User: The site on this XisI protein, from Armatimonas sp., is mostly helical, with acidic side chains lying beside aromatic and aliphatic ones. How does a binder satisfy the charges while covering the greasy surface?

The target: MDSVKEIIKQILSEYVEFFGIQPNMEIEAIFDDEKGHYELLQHGWIGNRRVHGVFLHLDVKGEKIWIQHDGTSDGIATDLMEAGISPKQIILAFRSPSEREGGIFAVA

The starting nanobody: QVQLVESGGGLVRPGGSLRLSCAASGSTLRIRLGGWYRQAPGKQRELVARIMRSGMSGYADSVKGRFTISRDNAKNAVYLQMNSLKPEDTAVYYCNAYFLGDGLQEYWGQGTQVTVSS

Here is the predicted structure of the unmutated complex.
Amino acid sequence: MDSVKEIIKQILSEYVEFFGIQPNMEIEAIFDDEKGHYELLQHGWIGNRRVHGVFLHLDVKGEKIWIQHDGTSDGIATDLMEAGISPKQIILAFRSPSEREGGIFAVA
Amino acid sequence: QVQLVESGGGLVRPGGSLRLSCAASGSTLRIRLGGWYRQAPGKQRELVARIMRSGMSGYADSVKGRFTISRDNAKNAVYLQMNSLKPEDTAVYYCNAYFLGDGLQEYWGQGTQVTVSS
Repeated sequence: MDSVKEIIKQILSEYVEFFGIQPNMEIEAIFDDEKGHYELLQHGWIGNRRVHGVFLHLDVKGEKIWIQHDGTSDGIATDLMEAGISPKQIILAFRSPSEREGGIFAVA
Repeated sequence: QVQLVESGGGLVRPGGSLRLSCAASGSTLRIRLGGWYRQAPGKQRELVARIMRSGMSGYADSVKGRFTISRDNAKNAVYLQMNSLKPEDTAVYYCNAYFLGDGLQEYWGQGTQVTVSS
């Protein structure tokens, strides 16, 4: 249990470090270990356009990781698997249950 | 313990090119987030470029379009291709990398001098 949550926090912290502190943009980590919520909130400005939204949202339920939102281009699941998480522990929750069938990831 | 070894620095004329290499040794741990920073005399160390395991990369505005960061995961190495070099690029260039071990751990190389001069 705690190792899955620690892996998620380490990987998400990597994205926070990658984006760093920029004059007009911030990525903020919001981790709730008790309820199993792990989020990166992006906020700032591109020129005069406001940017505010979730970049990454993962929930831990038991030993399973529900990817509620994935703003990465290559998919956060790849990072999780390289860190030792089984694809059978990962649910692409941003896909409907029928769209999850037939892949390497868990449906629920 | 992990060690980062930089190479490829040197003296080059304005408009020239150099390719910096950074390889991790001393462990089986693989580079997660890799990057290059630079420090000119009397100035603060500044970010030049960063690259995620996936290949996603970012650049400082001052080098965008001229420098390209890349990686070879099989060699556990990160590279910086520097084109159209200018005298203001003169600095000691440092490799920086993060590894996933007991926590996310940060390491720095020893630095390699890049001098752009006519």

Expert: It has to balance salt bridges and hydrogen bonds against the cost of stripping water from charged groups, while fitting nonpolar side chains closely. All structures and binding effects here are computed estimates, with no experimental test behind them. Numbering is sequential along each chain, without an antibody scheme, and each mutant is compared with the template, the best design so far.

User: What does L104I do in the nanobody's CDR3?

Expert: Predicted affinity falls sharply. Leu104 rests against the target's Ser13 and Glu14, whereas the isoleucine mutant has no reliably modeled binding position. Isoleucine is just as greasy but branches next to the backbone, which may fit poorly here.

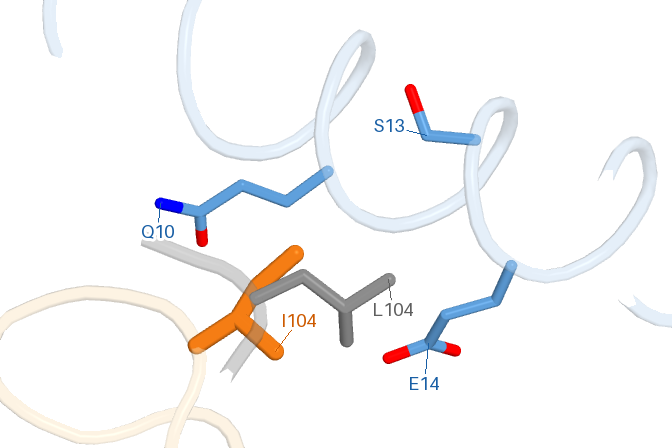
L104I near the target's Gln10, Ser13 and Glu14, with the old side chain gray, the new one orange and target residues blue. Each close-up shows one of several predicted models, with close polar atoms joined by dashes; only those that persist from model to model count as bonds in the text.

User: What about R32A in CDR1 with R50M in CDR2?

Expert: The pair is strongly disfavored by the calculation. In the template, Arg32 forms salt bridges with the target's Glu14, Asp79 and Glu82, while Arg50 pairs with Glu17, hydrogen-bonds to its backbone and touches Phe18. The mutant cannot be placed with confidence. Losing both positive charges against an acidic surface is a plausible cause, but neither swap is isolated.

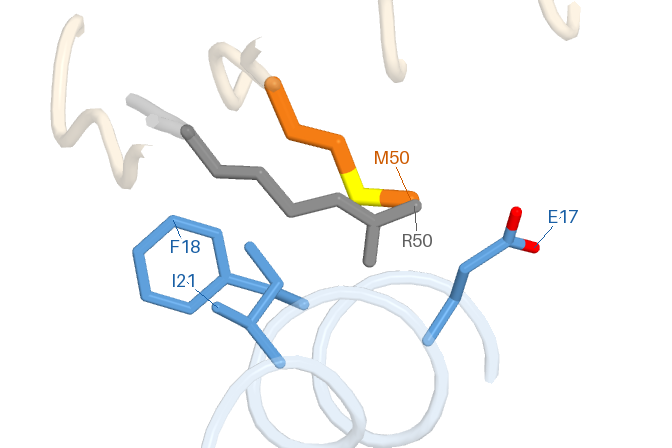
R50M beside the target's Glu17, Phe18 and Ile21.

User: And M52R with R53S, both in CDR2?

Expert: This mutant scores far below the template. Met52 lies against the target's Glu14, Tyr15 and Phe18, and Arg53 makes a salt bridge with Glu82. After the swaps, no dependable complex emerges. Putting a charge against aromatic rings and removing a salt bridge could each contribute.

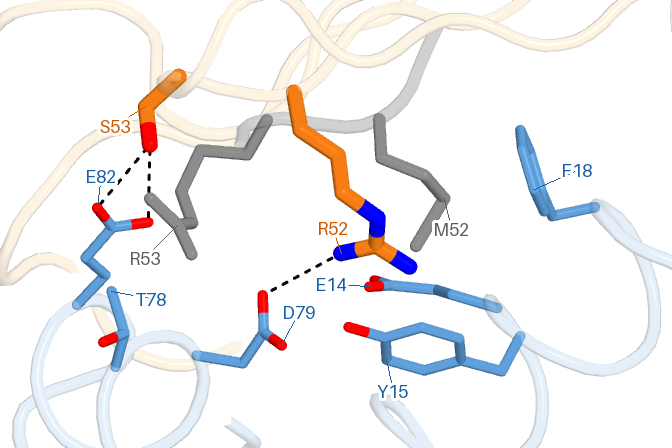
M52R and R53S with the target's Glu14, Tyr15, Phe18, Thr78, Asp79 and Glu82.

User: How does L104M fare in CDR3?

Expert: Predicted affinity is much higher, and this mutant becomes the template. Met104 touches the same target residues as leucine, Ser13 and Glu14, so the partners alone do not explain the gain. An unbranched, flexible chain may follow the helix surface better than either leucine or isoleucine.

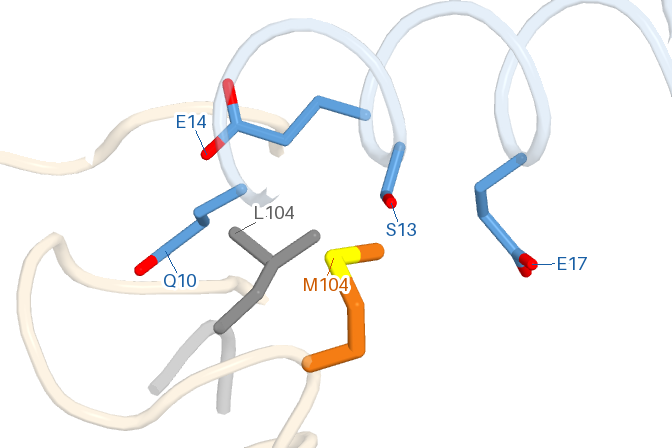
L104M alongside the target's Gln10, Ser13, Glu14 and Glu17.

User: What happens with R53S alone?

Expert: It is expected to hurt. In the current template, Arg53 lies along the target's Asp79 and Glu82 and forms salt bridges with both. Serine offers only a hydrogen bond to Glu82. It gives up both charge and bulk, and either might matter.

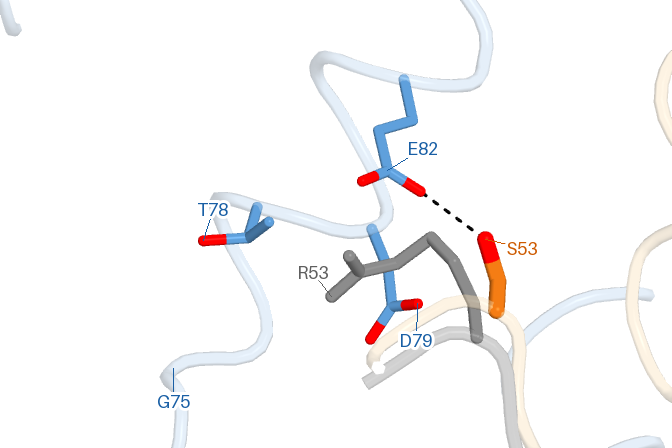
R53S near the target's Gly75, Thr78, Asp79 and Glu82.

User: And M52K, next door?

Expert: The calculation heavily disfavors it. Met52's contacts with the target's Glu14, Tyr15 and Phe18 give way to an uncertain binding arrangement. Lysine is also long and flexible, but its charged tip is probably costly to bury against the rings, even with a glutamate nearby.

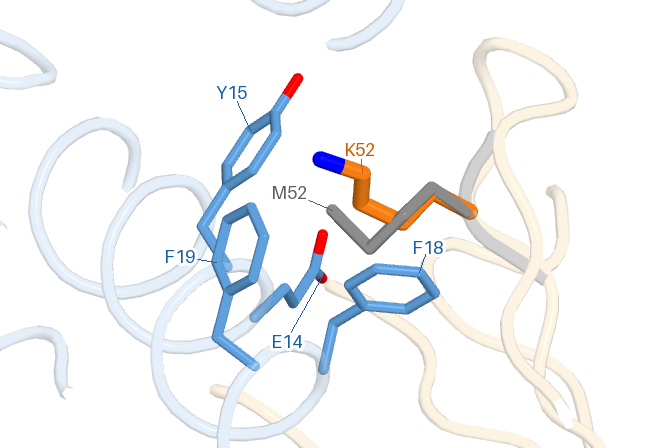
M52K, laid onto the earlier design's pose, with the target's Glu14, Tyr15, Phe18 and Phe19.

User: What comes of Y98M with L100F in CDR3?

Expert: Predicted affinity drops a long way. Met98 still touches the target's Glu17 but lacks tyrosine's hydrogen bond to it. Leu100 sits against the target's Ala83, whereas Phe100 meets Gln10 and Ile11. The nanobody's Arg30 gains a salt bridge to Glu82, but Phe99 and Gly101 lose their backbone hydrogen bonds to Gln10, and Met104 leaves Ser13. This suggests a displaced loop, though either swap could be responsible.

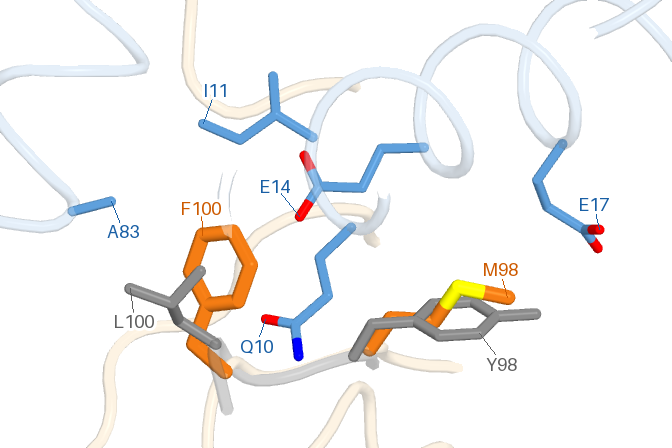
L100F and Y98M with the target's Gln10, Ile11, Glu14, Glu17 and Ala83.

User: How about R53Y in CDR2?

Expert: Predicted affinity is essentially unchanged, and the template stays. Arginine's salt bridges to the target's Asp79 and Glu82 disappear, while tyrosine both leans on Glu82 and hydrogen-bonds to it. Considering serine's result too, covering this surface may matter more than carrying a charge.

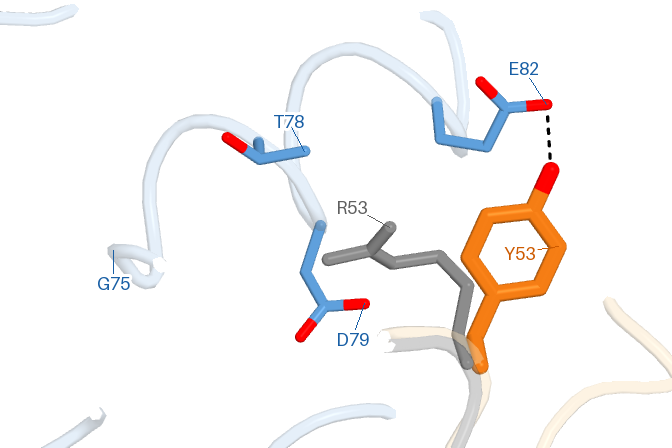
R53Y beside the target's Gly75, Thr78, Asp79 and Glu82.

User: What do R32T in CDR1 and R53I in CDR2 do together?

Expert: They are strongly favored by the calculation, and both join Met104 in the template. Position 32 trades salt bridges with the target's Glu14 and Asp79 for threonine's hydrogen bonds to Gln10 and Glu14. Ile53 loses arginine's salt bridges but still covers Asp79 and Glu82, and now reaches Ala83.

Elsewhere in the nanobody, Arg30 gains a salt bridge and a hydrogen bond to Glu82, and Leu33 makes a backbone hydrogen bond to Glu14. Leu33 comes away from Phe18, and Tyr98 from Glu17. The shorter side chains may let the loops settle more snugly, but the credit belongs to the pair.

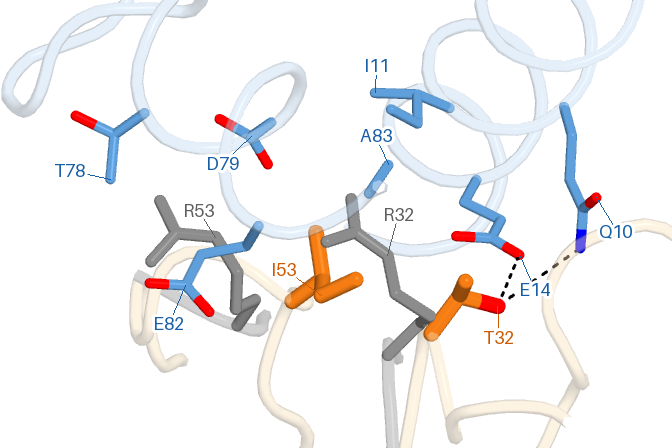
R53I and R32T among the target's Gln10, Ile11, Glu14, Thr78, Asp79, Glu82 and Ala83.

User: What about G58D in CDR2 with Y98F in CDR3?

Expert: That mutant scores below the new template. Gly58 only grazes the target's Phe18, and Tyr98 skims Gln10, Glu14 and Glu17. Asp58 now presses on Phe18 and Phe98 on Glu17, while the nanobody's Leu33 reaches Phe18 and Met56 reaches Asp74. However, the hydrogen bonds from Thr32 to Gln10 and from Leu33's backbone to Glu14 vanish. Those losses, or an added acid facing an acidic site, may outweigh the extra contact.

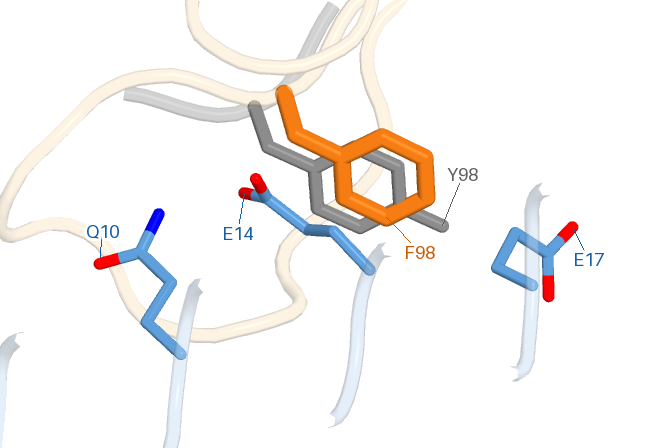
Y98F near the target's Gln10, Glu14 and Glu17.

User: And T32H with L33H in CDR1?

Expert: These swaps are expected to hurt badly. Thr32 hydrogen-bonds to the target's Gln10 and Glu14, while Leu33 rests on Glu14 and Glu17 and binds Glu14 through its backbone. With the histidines, the model finds no convincing placement. Adjacent rings may crowd this close approach to the helix.

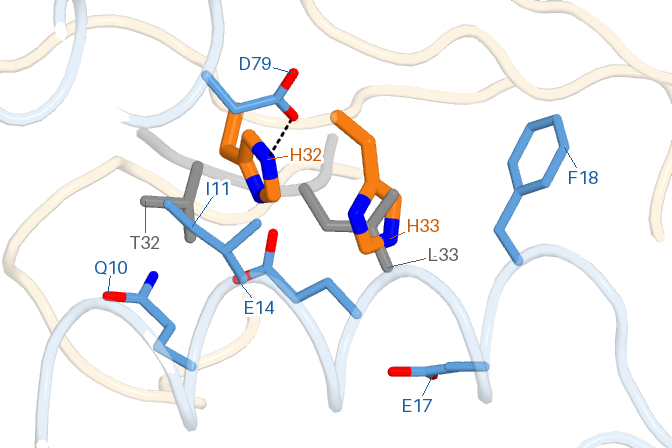
T32H and L33H with the target's Gln10, Ile11, Glu14, Glu17, Phe18 and Asp79.

User: What does S54N do in CDR2?

Expert: Predicted affinity is lower. Like serine, asparagine touches the target's Thr78 and Asp79 and hydrogen-bonds to Asp79, so local contacts do not account for the drop. The nanobody's Leu33 does lose its backbone bond to Glu14, hinting that the larger side chain shifts the fit.

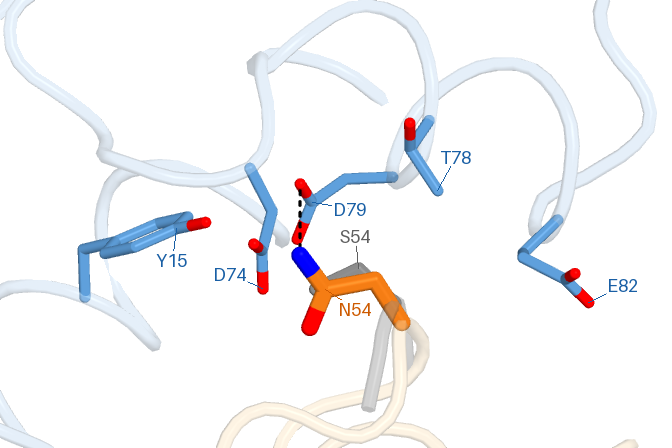
S54N near the target's Tyr15, Asp74, Thr78, Asp79 and Glu82.

User: How does R30Y in CDR1 come out?

Expert: It scores well below the template, by a wide margin. Arg30 holds the target's Glu82 through a salt bridge and a hydrogen bond to that residue's backbone. Tyr30 makes no lasting contact, and Leu33's backbone bond to Glu14 goes too. With positions 32 and 53 now neutral, this arginine probably matters as the remaining charge partner for Glu82.

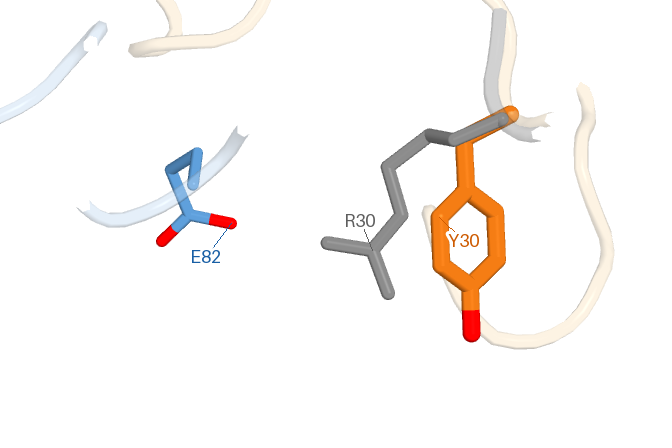
R30Y and the target's Glu82.

User: What about S54H in CDR2 with D102S in CDR3?

Expert: The combination is disfavored by the calculation. His54 keeps serine's contacts with the target's Thr78 and Asp79, adds Gly75, and hydrogen-bonds to Asp79 through both side chain and backbone. Position 102 only brushes Gln10 either way. The nanobody's Leu33 gains Phe18, but Ile53 slips off Ala83. The contacts give no clear explanation. Extra bulk at 54 would fit the asparagine result, although D102S may contribute.

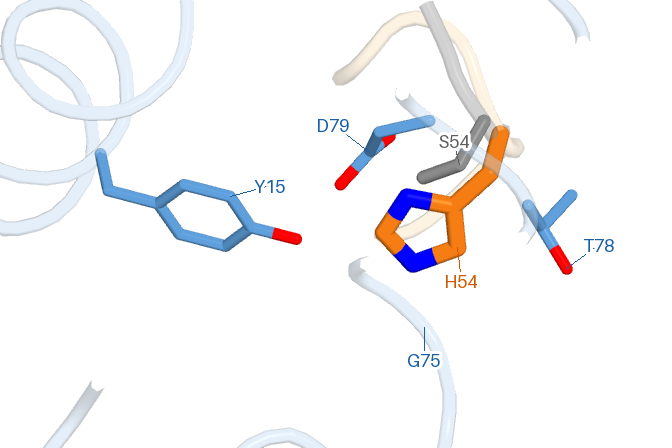
S54H beside the target's Tyr15, Gly75, Thr78 and Asp79.

User: And F99L with L100G in CDR3?

Expert: Predicted affinity falls steeply. Leu99 keeps phenylalanine's backbone hydrogen bond to the target's Gln10, but Gly100 gives up leucine's contact with Ala83 and scarcely reaches Gln10. Farther off, Thr32 loses its bond to Gln10, Leu33 its backbone bond to Glu14, and Ile53 its contact with Ala83. Lost bulk and a floppier CDR3 could loosen the neighboring loops, though the swaps cannot be judged separately.

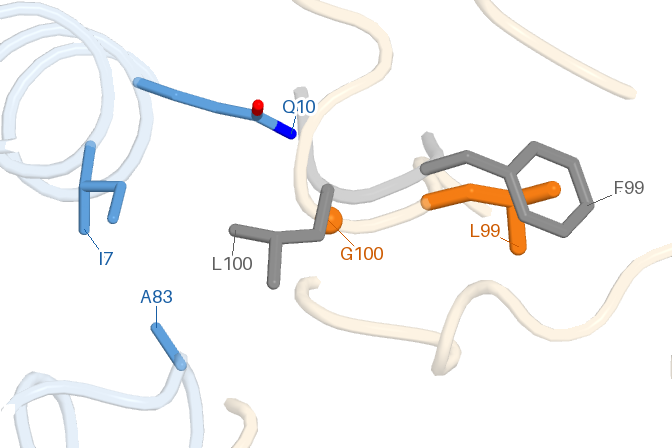
L100G and F99L with the target's Ile7, Gln10 and Ala83.

User: What happens with M52Y in CDR2?

Expert: Predicted affinity is far lower. Methionine nestles against the target's Glu14, Tyr15 and Phe18, but the tyrosine mutant has no trustworthy modeled arrangement. A rigid ring may not fit there. Together with lysine's result, this suggests a need for both flexibility and nonpolar character.

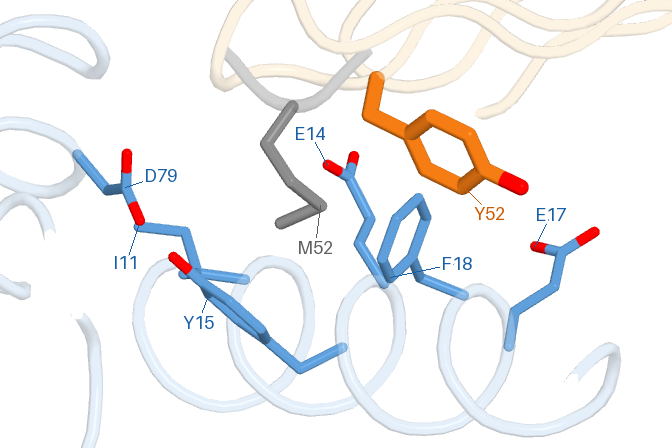
M52Y with the target's Ile11, Glu14, Tyr15, Glu17, Phe18 and Asp79.

User: Which design comes out best overall?

Expert: The template carrying R32T, R53I and L104M. It scores far above the starting nanobody, and its interface is predicted with confidence.

Its sequence: QVQLVESGGGLVRPGGSLRLSCAASGSTLRITLGGWYRQAPGKQRELVARIMISGMSGYADSVKGRFTISRDNAKNAVYLQMNSLKPEDTAVYYCNAYFLGDGMQEYWGQGTQVTVSS

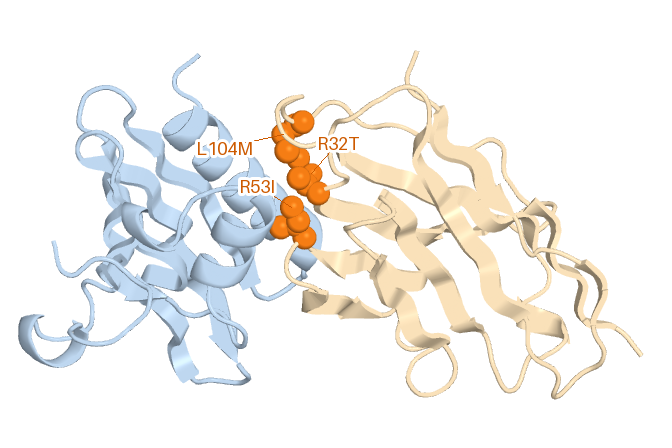
The final complex, with the target pale blue, the nanobody pale orange and side chains that differ from the start as orange spheres.

User: So what does this target want from a binder?

Expert: The predictions favor flexible nonpolar side chains along the target's first helix: Met52 against Glu14, Tyr15 and Phe18, and Met104 over Ser13 and Glu14. The nanobody's Met56 also covers the aromatic patch, and Arg50 meets Glu17 and Phe18, though neither is varied alone. Hydrogen bonds tie Thr32 to the target's Gln10 and Glu14, Leu33's backbone to Glu14, and the CDR3 backbone to Gln10.

On the other helix, they favor Arg30 paired with the target's Glu82, a small polar Ser54 at Asp79, and nonpolar cover of Ala83 by Leu100 and Ile53, the latter introduced together with Thr32.

They argue against lysine or tyrosine at the nanobody's position 52, branched side chains at 104, serine at 53, tyrosine at 30, larger residues at 54 and paired histidines at 32 and 33. Acidic as the site is, the predictions favor a close fit with selectively placed charges over an arginine for every carboxylate.